# A minibinder at the strands of SecB

The starting design is a 92-residue minibinder that lays its N-terminal loop and helices 1 and 4 against the strands of its target, the preprotein translocase subunit SecB from Lutibacter.

Target sequence: MKITKSPLVQTDFFVLNCNYNFIEPTEESTNITETFSNYKIDFDFAHKLQDNGQIYIFVKVEINNIKNALPGYKMFIEGVSIFEINEAKIVAQKQKDDLINISGLSIAINNLRSYIDNITMYNPLGKYTLPVIDLGALYKEKNKKIKKNKSIN

Starting binder: NNNGFEMTEQAYRNLLLQLGLLLARKFGIRLSQGDAEELLRISLLDTDDDDEVRRRLRRFWSRFHPFDEEFQRGFDNFFINVRDIRHFPKGD

In the binder's loop, Phe5 rests on target Asp44, Phe45, Ala46, Phe58 and Lys60, while Thr8 hydrogen-bonds to target Asn17 and Glu78. Helix 1 runs past target Leu16, Phe14 and Asp12, and helix 4 reaches target Lys48 and Gln50.

All structures and shifts in binding described here are computed, not measured. Each round changes the baseline, the best binder so far.

## The loop and the two contacting helices

Round 1 combines Gly4→Ser, Phe5→Ala and Ile85→Met, and predicted binding is much weaker. Ala5 only grazes target Lys60, and the binder shifts, although Met85 gains contacts. Losing the broad aromatic surface is a plausible cause.

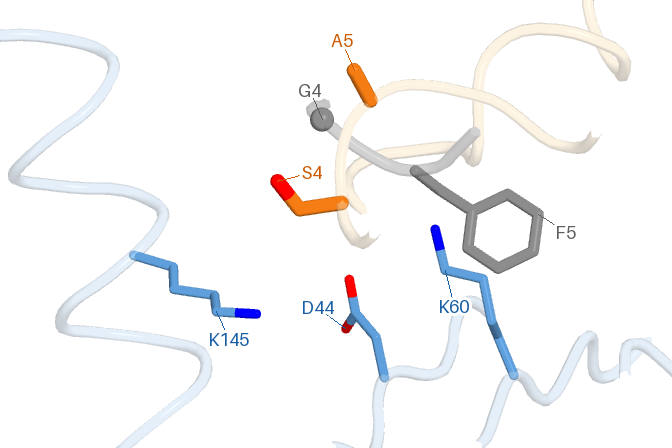
Phe5→Ala and Gly4→Ser near target Asp44, Lys60 and Lys145, with old side chains gray, new ones orange and target residues blue. Each close-up shows one of several predicted models, with close polar atoms joined by dashes; the text counts only contacts that most of the models share.

With Ala11→Leu and Phe78→Gln, round 2 has far lower predicted affinity, and the binder cannot be placed reliably. Binder Phe78 has no stable target contact, whereas Ala11 sits against target Leu16 and Glu78, where leucine may not fit.

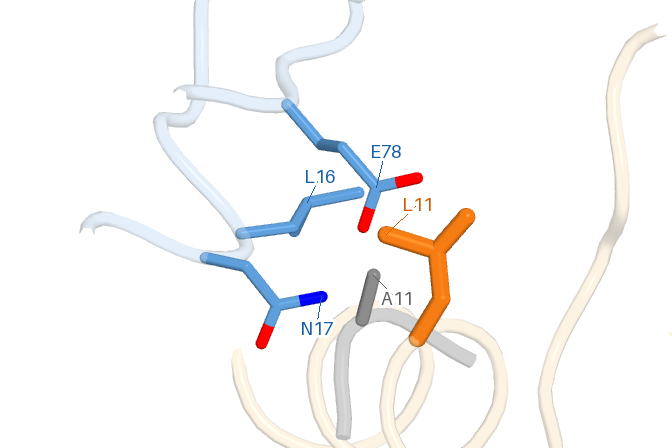
Ala11→Leu beside target Leu16, Asn17 and Glu78.

Round 3 brings Gln18→Leu, Phe78→Asn and Asn81→Arg; predicted binding is probably weaker. Leu18 stays on target Phe14, and Asn78 adds a backbone hydrogen bond to target Gln50. Arg81, however, gives up asparagine's packing against that glutamine, which may outweigh the gain.

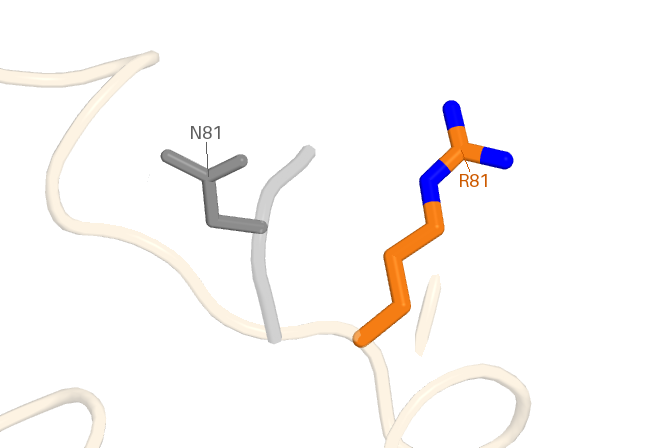
Asn81→Arg, with no target residue near enough to draw.

After Glu6→Tyr, Met7→Gln and Leu19→Gly in round 4, predicted affinity is much lower, and no dependable pose emerges. The baseline's Met7 and Leu19 cover target Phe58 and Tyr56, respectively. Their replacements offer less nonpolar surface, and glycine may also loosen helix 1.

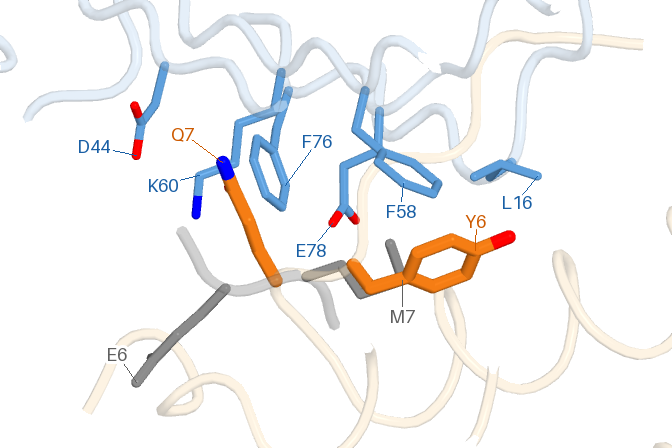
Glu6→Tyr and Met7→Gln on the baseline pose, near target Phe58, Lys60 and Glu78.

Phe5→Leu, Leu22→Lys and Phe78→Glu give weaker predicted binding in round 5. Leu5 keeps the ring's neighbors, Lys22 adds a salt bridge to target Asp12, and Glu78 of the binder only brushes the target. These contacts do not explain the decline, though leucine may fill phenylalanine's site less fully.

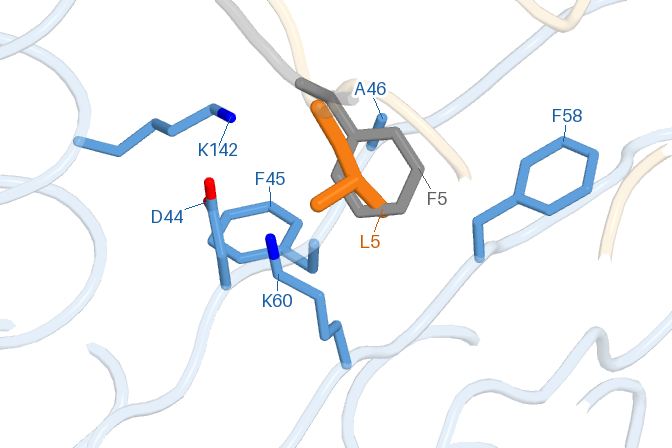
Phe5→Leu among target Asp44, Phe45, Ala46, Phe58 and Lys60.

In round 6, Gly4→Asp, Leu19→Met and Leu22→Phe lower predicted affinity. Asp4 pairs with target Lys142 but approaches the like charge of target Asp44. Met19 leaves target Tyr56 for Phe14 and Ile82, and binder Phe22 also reaches target Phe14. Repulsion or the lost tyrosine contact could be responsible.

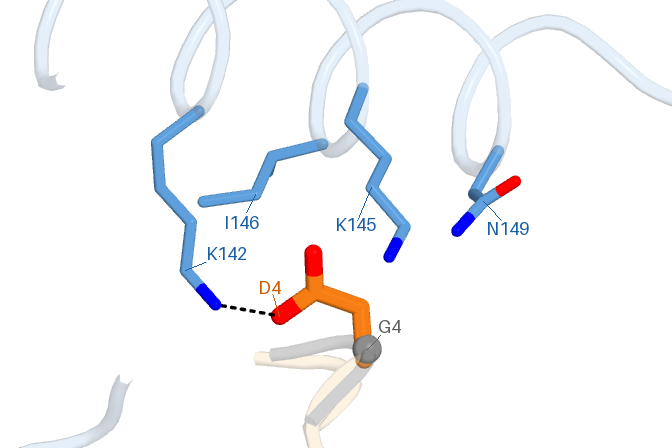
Gly4→Asp beside target Lys142, Lys145, Ile146 and Asn149.

## The N-terminal loop and helix 4

Round 7, Asn1→Trp with Gln18→Asn, leaves predicted binding about the same. Trp1 trades a backbone hydrogen bond with target His47 for one with Lys142 and lies against target Phe45, His47, Asn101 and Tyr139. Asn18 still meets target Phe14. The extra terminal contact brings no evident net benefit.

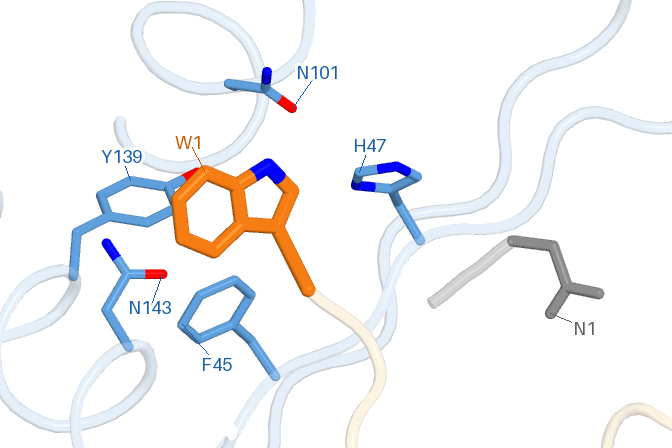
Asn1→Trp near target Phe45, His47, Asn101 and Tyr139.

Round 8 pairs Asn3→Gly with Phe88→Trp, and predicted binding is stronger, making this the new baseline. Where Phe88 has no lasting contact, Trp88 covers target Ala46, Lys48 and Phe58. Gly3 largely releases target Ile146, while binder Ile80 and Asn81 engage the target's Asp51–Asn52 loop. The larger ring is a likely contributor, but neither change is tested alone.

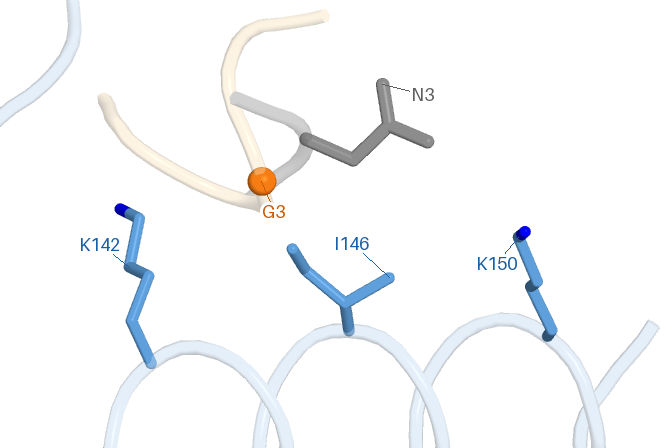
Asn3→Gly near target Lys142, Ile146 and Lys150.

For Phe5→Val and Gln10→Asn in round 9, predicted affinity is far lower. Asn10 hydrogen-bonds to target Asn17, but Val5 retains only target Asp44 and Ala46. As with alanine and leucine, a smaller aliphatic group appears a poor substitute for the ring.

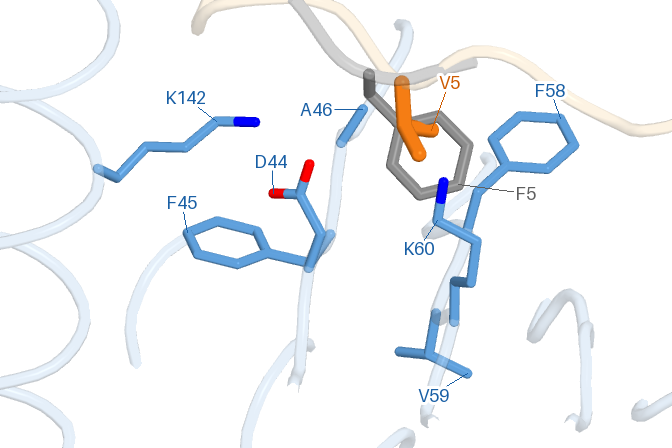
Phe5→Val among target Asp44, Phe45, Ala46, Phe58 and Lys60.

Ile80→Ser and Asn81→Asp make predicted binding much weaker in round 10. Ser80 loses contact with target Asp51 and Asn52. Binder Asn81 hydrogen-bonds to target Gln50, Asn52, Gln54 and Tyr56, whereas Asp81 merely rests against Gln50. Aspartate lacks the amide's hydrogen-bond donor, which may undo that network.

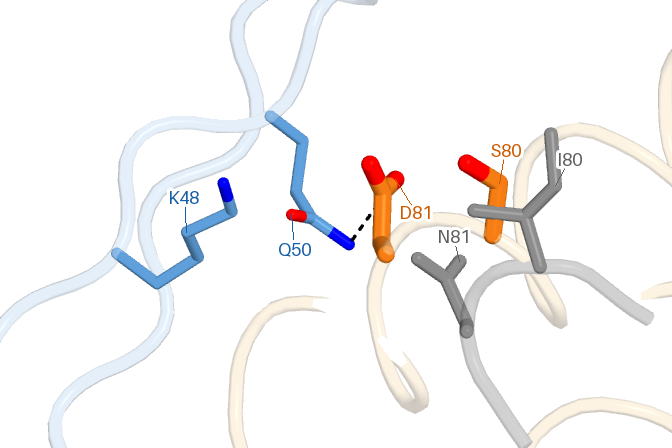
Asn81→Asp and Ile80→Ser near target Lys48 and Gln50.

## Helix 1 along the strands

Round 11 introduces Leu19→Ile, Glu69→Asp and Pro89→Tyr; predicted affinity is higher, and all three enter the baseline. Leu19 by now only skims target Tyr56, and Ile19 restores the packing, perhaps through its different branching. Binder Asn77 also gains a backbone hydrogen bond to target Asn52. Asp69 and Tyr89 make no persistent target contact but could act through the binder's fold.

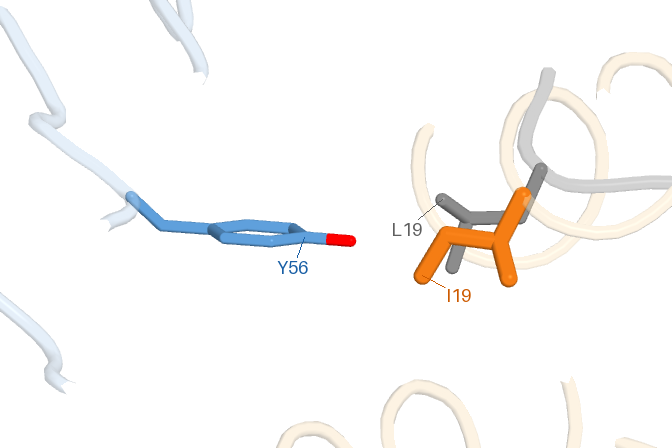
Leu19→Ile beside target Tyr56.

With Ala11→Met and Trp88→Asp in round 12, predicted binding is far weaker. Asp88 keeps target Lys48 but abandons Ala46 and Phe58. Met11 reaches target Phe58, while binder Glu6 and Thr8 lose hydrogen bonds to target Lys60 and Asn17. Both the missing indole and crowding near the loop may matter.

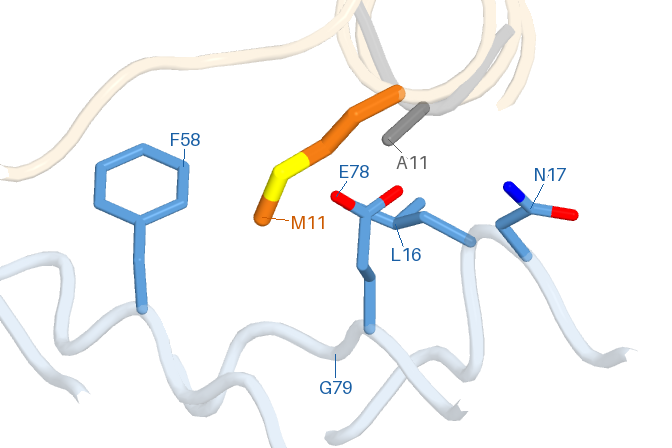
Ala11→Met among target Leu16, Asn17, Phe58 and Glu78.

Ala11→Gly and Arg25→Leu yield lower predicted affinity in round 13. Gly11 scarcely reaches target Leu16 and Glu78, and Leu25 forfeits the salt bridge to target Asp12. Either loss could account for the result.

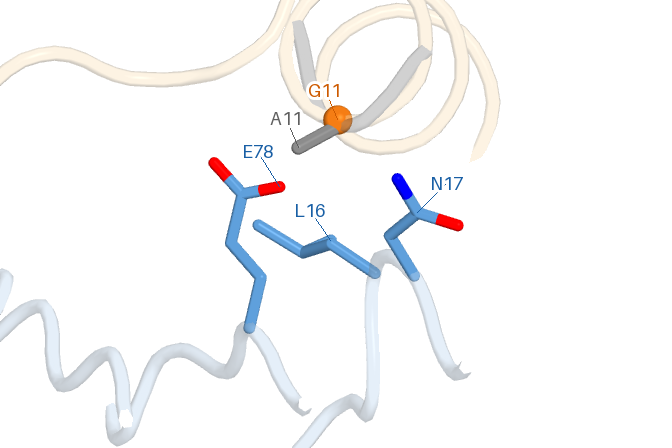
Ala11→Gly beside target Leu16, Asn17 and Glu78.

Round 14 combines Ala11→Glu, Asn14→His and Leu22→Ile, and predicted binding is weaker. His14 and Ile22 preserve their predecessors' contacts. Glu11 hydrogen-bonds to target Asn17 but puts negative charge beside target Glu78, and binder Thr8 loses its own bond to Asn17. This suggests repulsion together with disturbance of the loop.

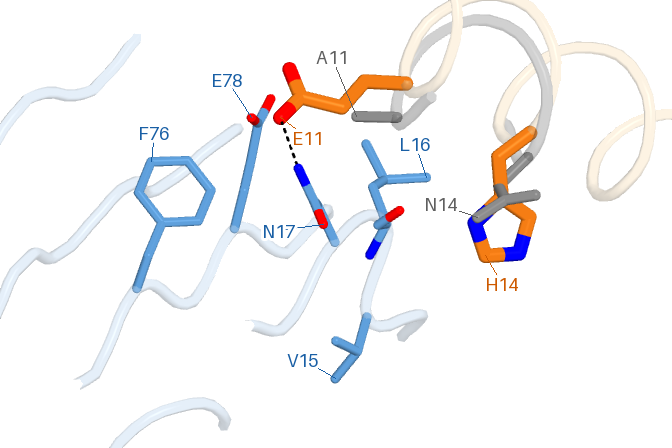
Ala11→Glu and Asn14→His near target Leu16, Asn17, Phe76 and Glu78.

## The N-terminus and nearby helix contacts

After Asn2→Ser and Gln18→Ala in round 15, predicted affinity is essentially unchanged, and the baseline stays. Binder residue 2 only brushes target Ala46 and Lys142 in either form. Ala18 still meets target Phe14, so glutamine's amide seems dispensable.

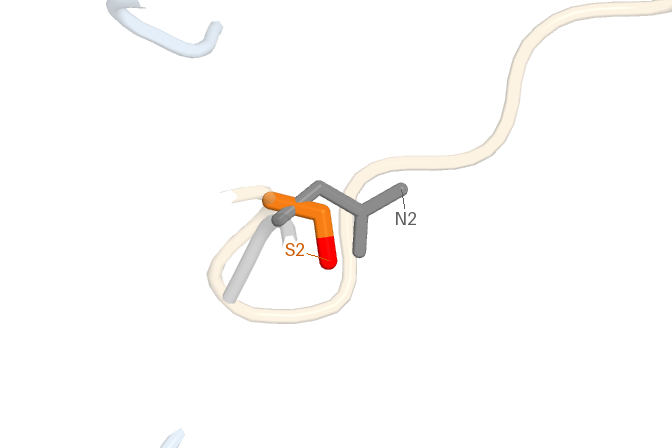
Asn2→Ser, with no target residue near enough to draw.

In round 16, Asn2→Asp and Asp84→Ser give similar predicted binding and are not kept. Asp2 makes a backbone hydrogen bond to target Lys142 as binder Gly3 loses one. Ser84 bonds to target Gln50, shedding both a salt bridge with target Lys48 and a like-charge approach to Asp51. Gains and losses may cancel.

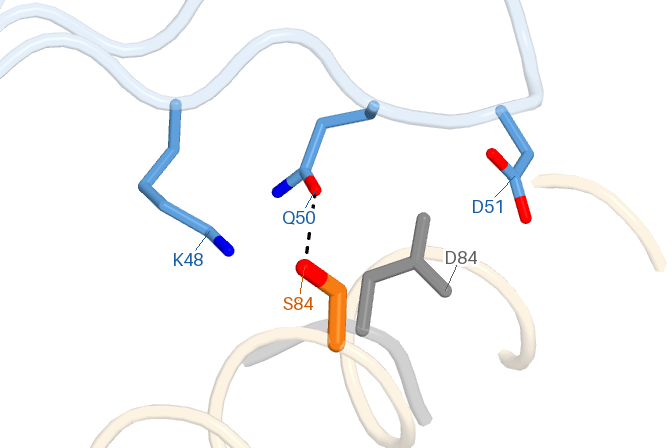
Asp84→Ser near target Lys48, Gln50 and Asp51.

## The whole interface

The best design comes from round 11 and carries Asn3→Gly, Leu19→Ile, Glu69→Asp, Phe88→Trp and Pro89→Tyr. Its predicted binding is much stronger than the starting design's, and its modelled interface is confident.

Final binder: NNGGFEMTEQAYRNLLLQIGLLLARKFGIRLSQGDAEELLRISLLDTDDDDEVRRRLRRFWSRFHPFDDEFQRGFDNFFINVRDIRHWYKGD

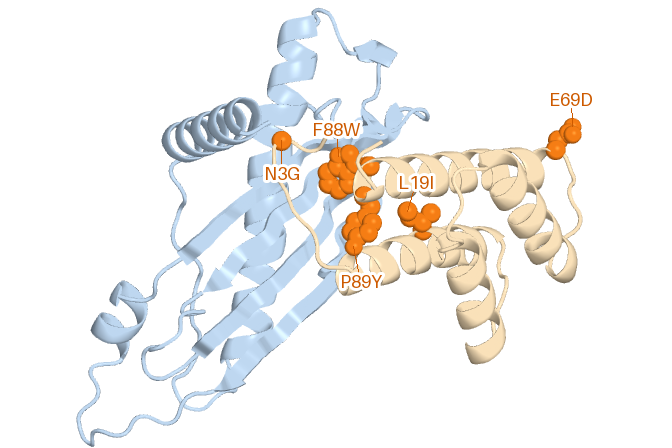
The final complex, with the target pale blue, the binder pale orange and side chains that differ from the start as orange spheres.

Because every round makes several changes, preferences at single positions remain inferences. The predictions favor large aromatics at binder positions 5 and 88, both touching target Ala46 and Phe58, and a branched nonpolar residue such as Ile19 on target Tyr56. At binder position 11 they favor alanine, which appears to make contact without displacing Thr8. Around target Gln50 to Tyr56 they favor a nonpolar Ile80 beside the amide of Asn81, and possibly Arg25 opposite target Asp12.

Binder positions 1, 2, 18 and 84 appear more tolerant. The predictions argue against shrinking the aromatics, putting glycine on the contacting face of helix 1, adding bulk at position 11, or placing acids beside target Asp44 and Glu78.